Interviewer: The target is a DUF1884 domain-containing protein from Thermococcaceae, possibly just one domain of it, and the binder is a 63-residue minibinder.

Target: MSNKNNVSLHIIDLLTSTISELKEEGFEPDLILVGPEFKKYLSEEMIGMLKMKVYYIEELGSDAIIADSKYLGQLKKASKRISIEPLLKELEWEKVLKELPEIKEELE

Starting design: SSRERIERSKEELRAFARRLRGSDEERREVVHIYAHALAFEYGLSEEEARELYDEVERILEER

The two are predicted to dock like this:
Amino acid sequence: MSNKNNVSLHIIDLLTSTISELKEEGFEPDLILVGPEFKKYLSEEMIGMLKMKVYYIEELGSDAIIADSKYLGQLKKASKRISIEPLLKELEWEKVLKELPEIKEELE
Amino acid sequence: SSRERIERSKEELRAFARRLRGSDEERREVVHIYAHALAFEYGLSEEEARELYDEVERILEER
């Protein structure tokens, strides 16, 4: 329960940061493509808050792509691809360390 | 190789577009965005990315 809430909060931060980066580059992101593993950590409330067109794309797996549709077909990099895998690996590592405190003490 | 990367990108894009459902407008948006993602993933040069984006137009006009 709490780990899933932490993942969701980190994903909100990841999405918000990615949108901000695109805006800093002069884009107005309005589309998101979402993989099925990424989708598992998105609530309808979070999706609604983005106010973006959402497409669910099986091929993306644990990734999502945020883009500005105004620049489709142009060479400008008006999109960014992000993944939940680094976050999930980090949480998986923390779980292992918590379950094996002797190993954790040796690594510290 | 460089040629191998762009050909893989084109094949992935074509396979992706064949499975994609939706209106012509939705498909156009999604296929272009996917092509942008492939260009980044494979580290395509500007010329290679142009070639991939030209492939999008051919795919969207498929017979």

How does the binder sit?

Designer: Its second helix lies across the target's strands, with V30 and I33 against a hydrophobic patch formed by target L31, L33, Y55, I57, I65 and A67. Binder E29 and E41 form salt bridges with target K53 and R81. The first helix reaches target I57 and E59, and the third rests on the loop around target L75. All structures and binding effects here are computed, and none has been tested experimentally.

Interviewer: What does F16M/E26L/Y34F do?

Designer: It is predicted to impair binding, and the variant has no reliable pose. Originally, F16 lies against target I57 and E59, E26 against Y55, and Y34 against L60. The replacements are all hydrophobic, so hydrophobicity alone seems insufficient.

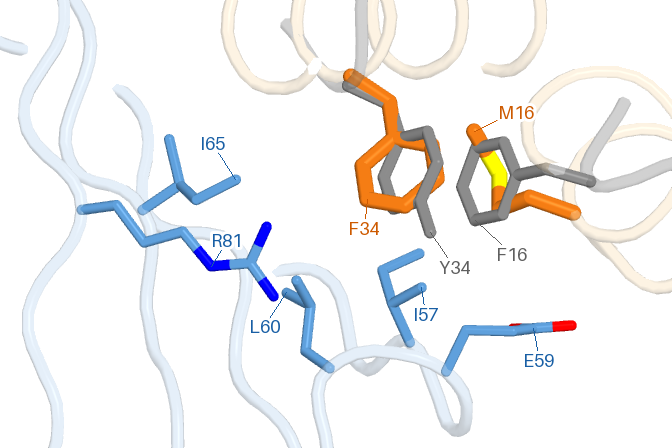
F16M and Y34F near target I57, E59 and L60, with old side chains gray, new ones orange and target residues blue. Throughout, dashed lines are the polar contacts of just the one model drawn; the text counts only contacts that most of the models share.

Interviewer: And F16W/E29M?

Designer: Binding is again predicted to be impaired, with the placement uncertain. Methionine cannot reproduce E29's salt bridge to target K53 or its hydrogen bond to Y55, though the bulkier tryptophan could also contribute.

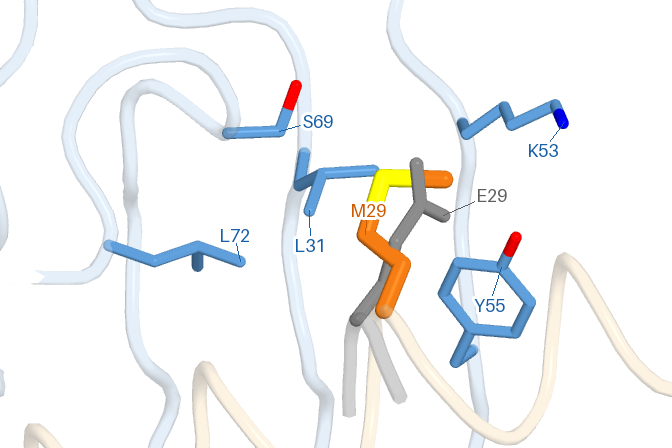
E29M beside target L31, K53 and Y55.

Interviewer: What about E25R/E29M?

Designer: This too is predicted to impair binding, leaving no dependable pose. Binder E25 has no stable target contact, so suspicion falls on losing E29's polar interactions, although E29M is not isolated.

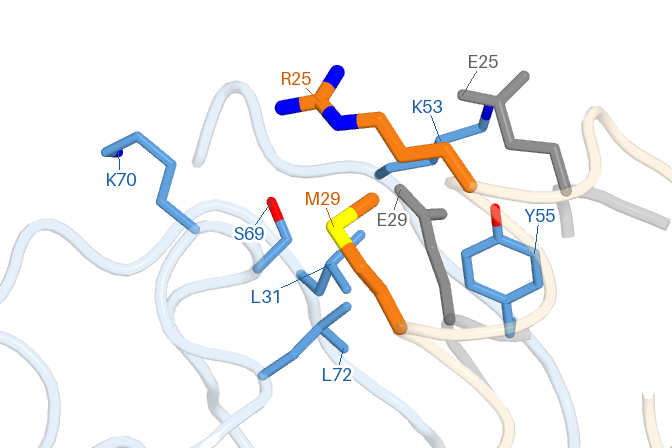
E29M and E25R near target K53, Y55 and K70.

Interviewer: How does R19N/E46Y/Y53L fare?

Designer: Predicted binding is essentially unchanged. N19 gives up arginine's salt bridge and only grazes target E59, while Y46 and L53 both keep contact with target L75. That salt bridge may be dispensable. The starting sequence remains the working design.

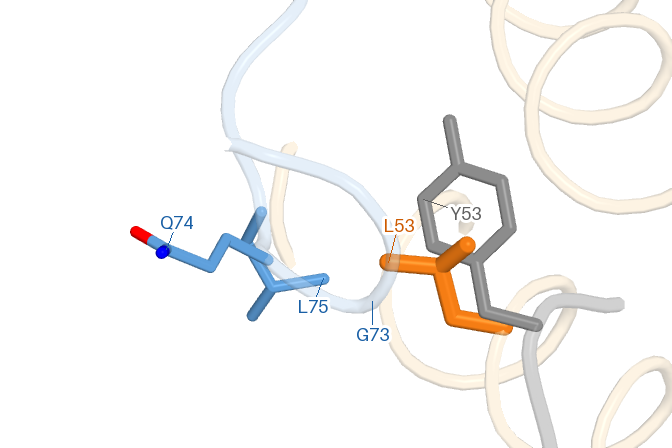
Y53L beside target G73, Q74 and L75.

Interviewer: What happens with E25P alone?

Designer: The substitution is predicted to impair binding, and the pose becomes uncertain. Contacts don't explain it, since E25 makes no steady ones. Proline lacks a backbone amide hydrogen and may disturb the binder's second helix.

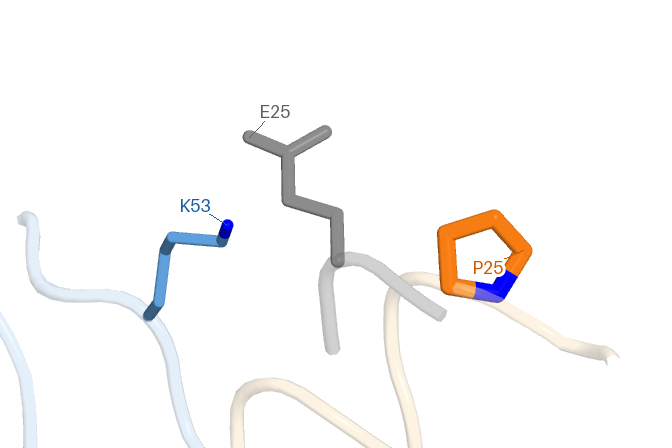
E25P near target K53.

Interviewer: And I33K/Y53N?

Designer: The pair is predicted to impair binding, without a trustworthy pose. Binder I33 nestles among target L31, L33, I65, A67 and L72, where burying a charge is probably costly. Asparagine also removes the ring resting on target Q74 and L75.

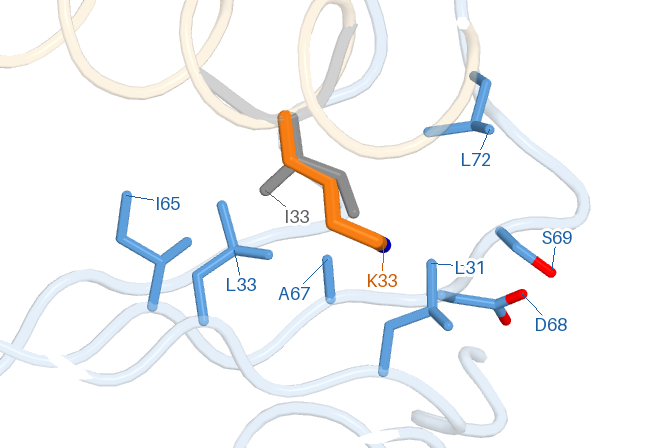
I33K among target L31, L33, I65, A67 and L72, with the variant laid onto the earlier design's pose.

Interviewer: What comes of F16R/E26M/E46Q?

Designer: Impaired binding is the prediction, with no clear placement. Arginine puts a charge where F16 covers target I57, and the other substitutions alter residues touching target Y55 and L75. Their effects cannot be separated.

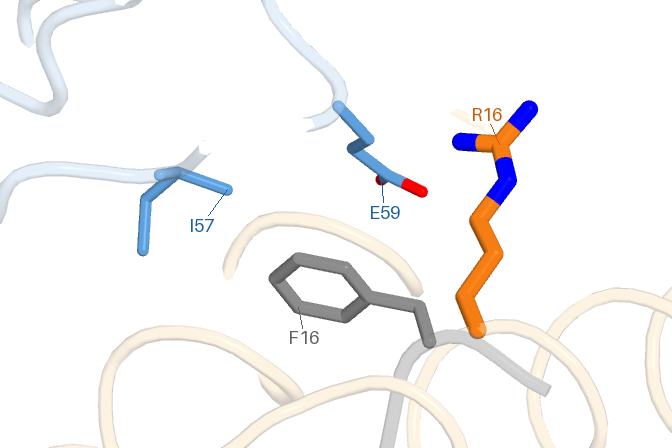
F16R beside target I57 and E59.

Interviewer: How about R19N/E46W?

Designer: It is predicted to leave binding about the same. The salt bridge to target E59 goes again, and tryptophan lies against target L75 as glutamate does. Binder position 46 appears tolerant.

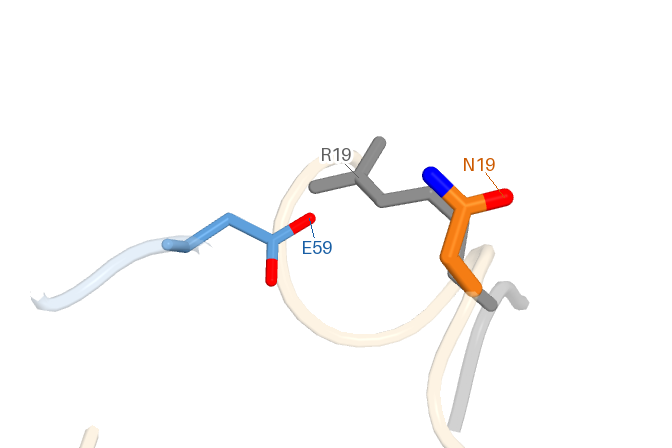
R19N beside target E59.

Interviewer: And R19N/Y53L?

Designer: No real change in binding is predicted. N19 just brushes target E59, and L53 only skims target G73, Q74 and L75. Neither original side chain seems essential, and the working design stays as it is.

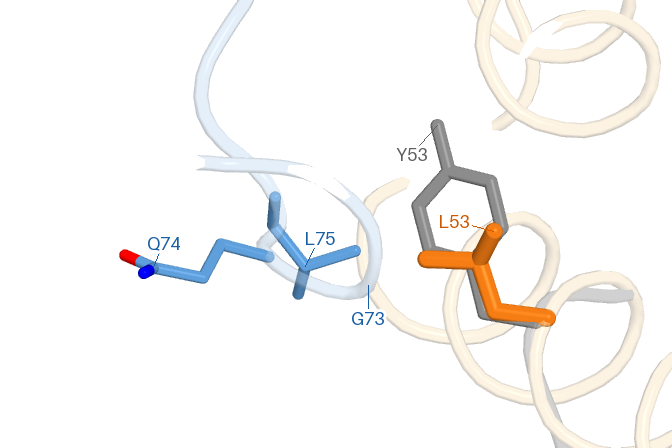
Y53L near target G73, Q74 and L75.

Interviewer: What does R19Y/E29Q/E41M do?

Designer: It is predicted to impair binding, and no convincing pose emerges. These substitutions remove the charges pairing with target E59, K53 and R81. Since R19N is tolerated, the lost glutamates are likelier causes, though tyrosine could bring its own problem.

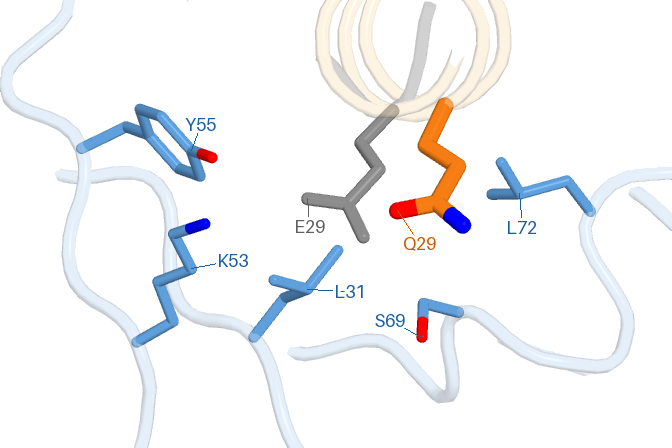
E29Q beside target L31, K53 and Y55.

Interviewer: What about H36N by itself?

Designer: This substitution is predicted to improve binding, and the variant becomes the working design. Histidine hardly reaches the target, whereas asparagine hydrogen bonds to target S79 and the backbone of K76. Its compact amide apparently suits those polar groups. Binder F40 also gains contact with target K76, and Y53 bonds to the backbone of target Q74, while E29 loses contact with target L72.

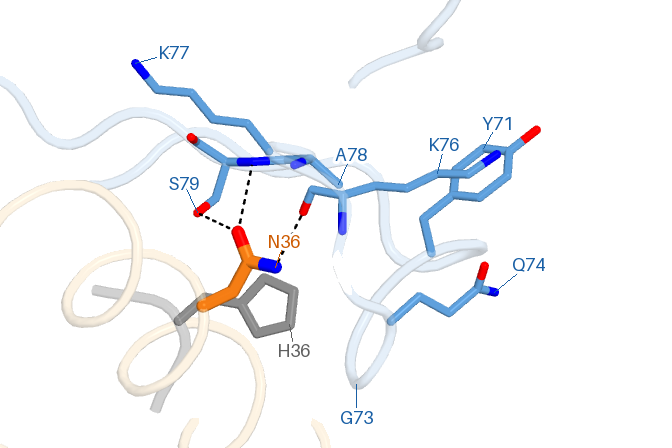
H36N beside target K76, A78 and S79.

Interviewer: From there, F16E/E29G/A37E?

Designer: Binding is predicted to be impaired, and the pose is unresolved. Glycine removes E29's links to target K53 and Y55 and may loosen the helix. The new glutamates replace nonpolar residues near target I57 and I65, which may also cost something.

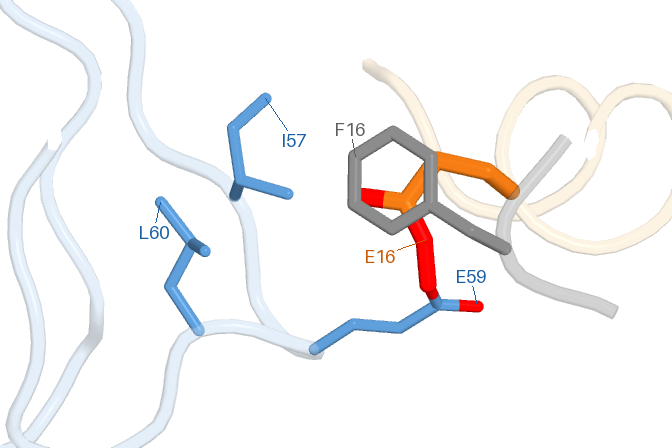
F16E near target I57, E59 and L60.

Interviewer: And H32M/I33T?

Designer: Together they are predicted to improve binding, so both are carried forward. M32 keeps histidine's contact with target L72 and also reaches G73. T33 retains target L31, L33, I65 and L72 but loses A67. Unlike lysine, threonine is uncharged and branched like isoleucine, which may explain its fit. Either substitution could supply the gain.

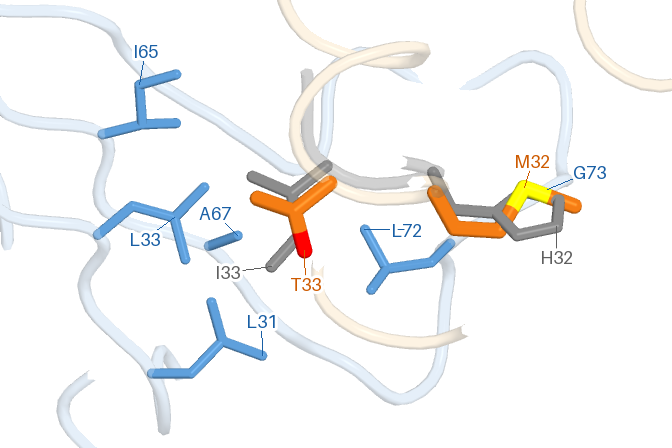
I33T and H32M beside target L31, L33, I65, L72 and G73.

Interviewer: What follows from A37Y/E46K?

Designer: The variant is predicted to improve binding greatly and becomes the working design. Y37 preserves alanine's contact with target I65 and its backbone hydrogen bond to S79, then extends to lie against R81 and hydrogen bond with it. K46 still touches target L75, while binder Y34 loses target L60. The new contacts point to tyrosine, but lysine may contribute.

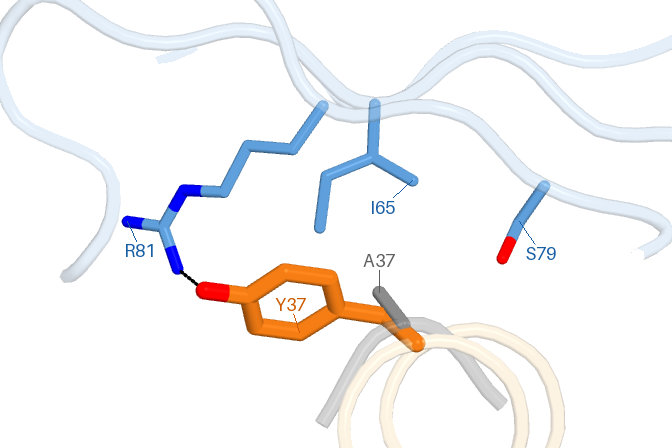
A37Y beside target I65, S79 and R81.

Interviewer: How does Y34R/F40M fare?

Designer: It is predicted to impair binding severely. Y34 now rests on target I65, whereas arginine leaves it and scarcely reaches E59. M40 keeps target K76 and K77 but loses phenylalanine's contact with L75. Binder T33 picks up target I65, but E29 no longer lies against target Y55. The aromatic rings probably cover these surfaces better than flexible chains do.

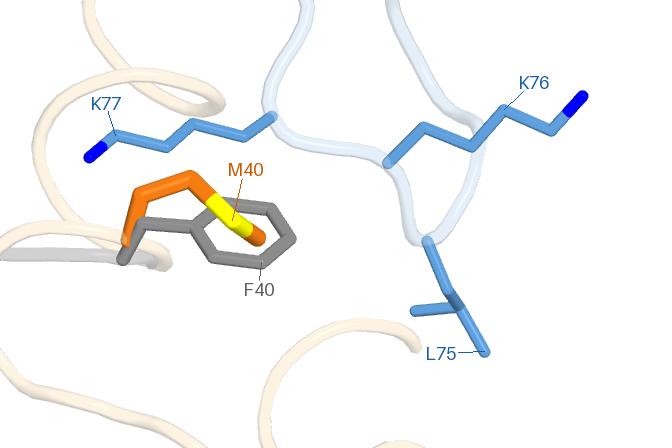
F40M beside target L75, K76 and K77.

Interviewer: What about V31I/A39M/Y53L?

Designer: Improved binding is predicted, and all three join the working design. M39 reaches target L75, where alanine has no steady contact, and position 31 stays off the interface. L53 keeps target G73 but gives up tyrosine's contact and hydrogen bond with Q74, while binder M32 loses target G73. Since earlier Y53L variants are neutral, methionine's hydrophobic reach is a plausible, unproven explanation.

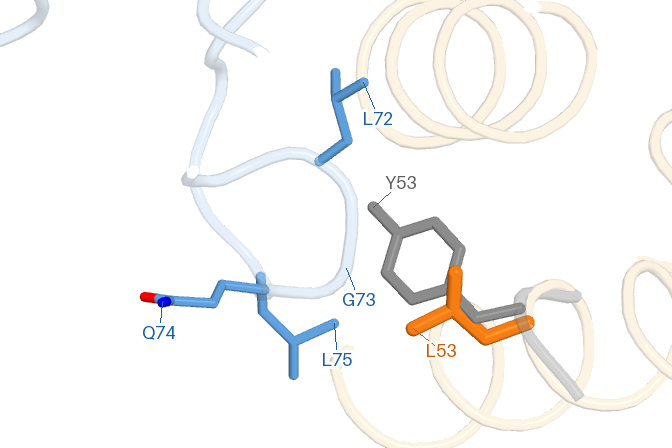
Y53L beside target G73, Q74 and L75.

Interviewer: And E26Y/E29A?

Designer: That pair is predicted to impair binding. Y26 stays against target Y55, but A29 loses the salt bridge to K53 and hydrogen bond to Y55, only brushing the surface. Binder L20 also leaves target I57. This again suggests that the glutamate at 29 matters.

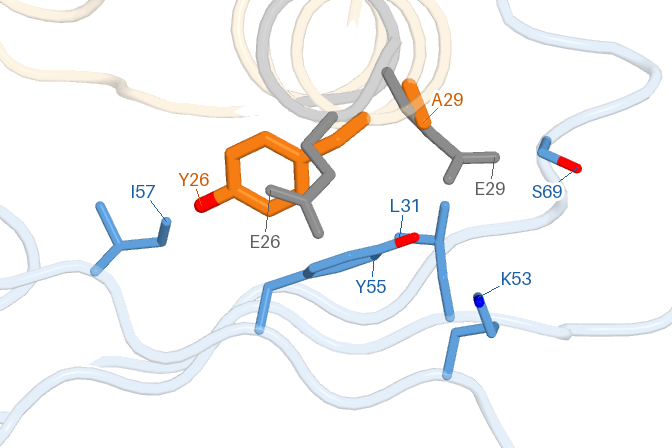
E29A and E26Y near target L31, K53 and Y55.

Interviewer: What does M32A/T33A/F40I do?

Designer: These smaller side chains are predicted to impair binding. A32 still touches target L72, but A33 trades target L31 and L33 for L72, and I40 retains only target K77. Binder L20 and M39 lose their contacts too. New ones, from Y34 to target L60 and L53 to target Q74, apparently don't compensate.

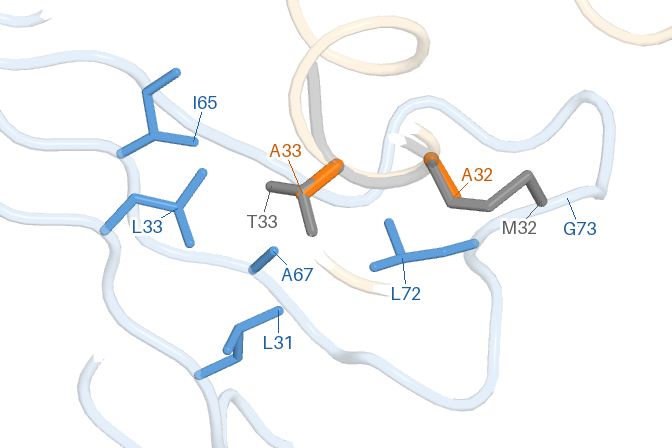
T33A and M32A near target L31, L33 and L72.

Interviewer: Which design comes out best overall?

Designer: The one carrying V31I/H32M/I33T/H36N/A37Y/A39M/E46K/Y53L. It is predicted to bind far better than the start, and its interface is modeled with confidence.

Final design: SSRERIERSKEELRAFARRLRGSDEERREVIMTYANYLMFEYGLSKEEARELLDEVERILEER

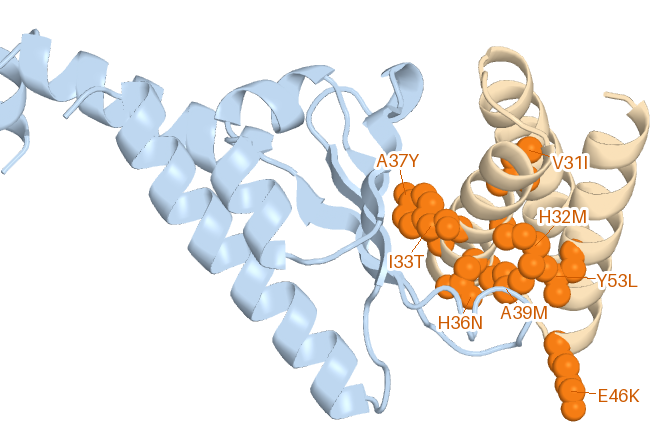
The whole final complex, with the target pale blue, the binder pale orange and side chains that differ from the start as orange spheres.

Interviewer: So what does this target want from a binder?

Designer: The predictions favor an intact second helix carrying most of the interface. Binder V30 and an uncharged, branched residue at 33 cover the hydrophobic strands, with glutamate at 29 engaging target K53 and Y55. Asparagine at 36, the only improvement isolated to one substitution, bonds to target S79 and the neighboring backbone. Tyrosine at 37 reaches target R81.

Aromatic residues at binder 16, 34 and 40 appear worth keeping, and methionines at 32 and 39 suit target L72 and L75. Binder positions 19, 46 and 53 look more forgiving. The predictions disfavor proline at 25 and, on evidence from combined substitutions, replacing E29, putting charge at 16, 33 or 34, or shrinking 32, 33 and 40 together.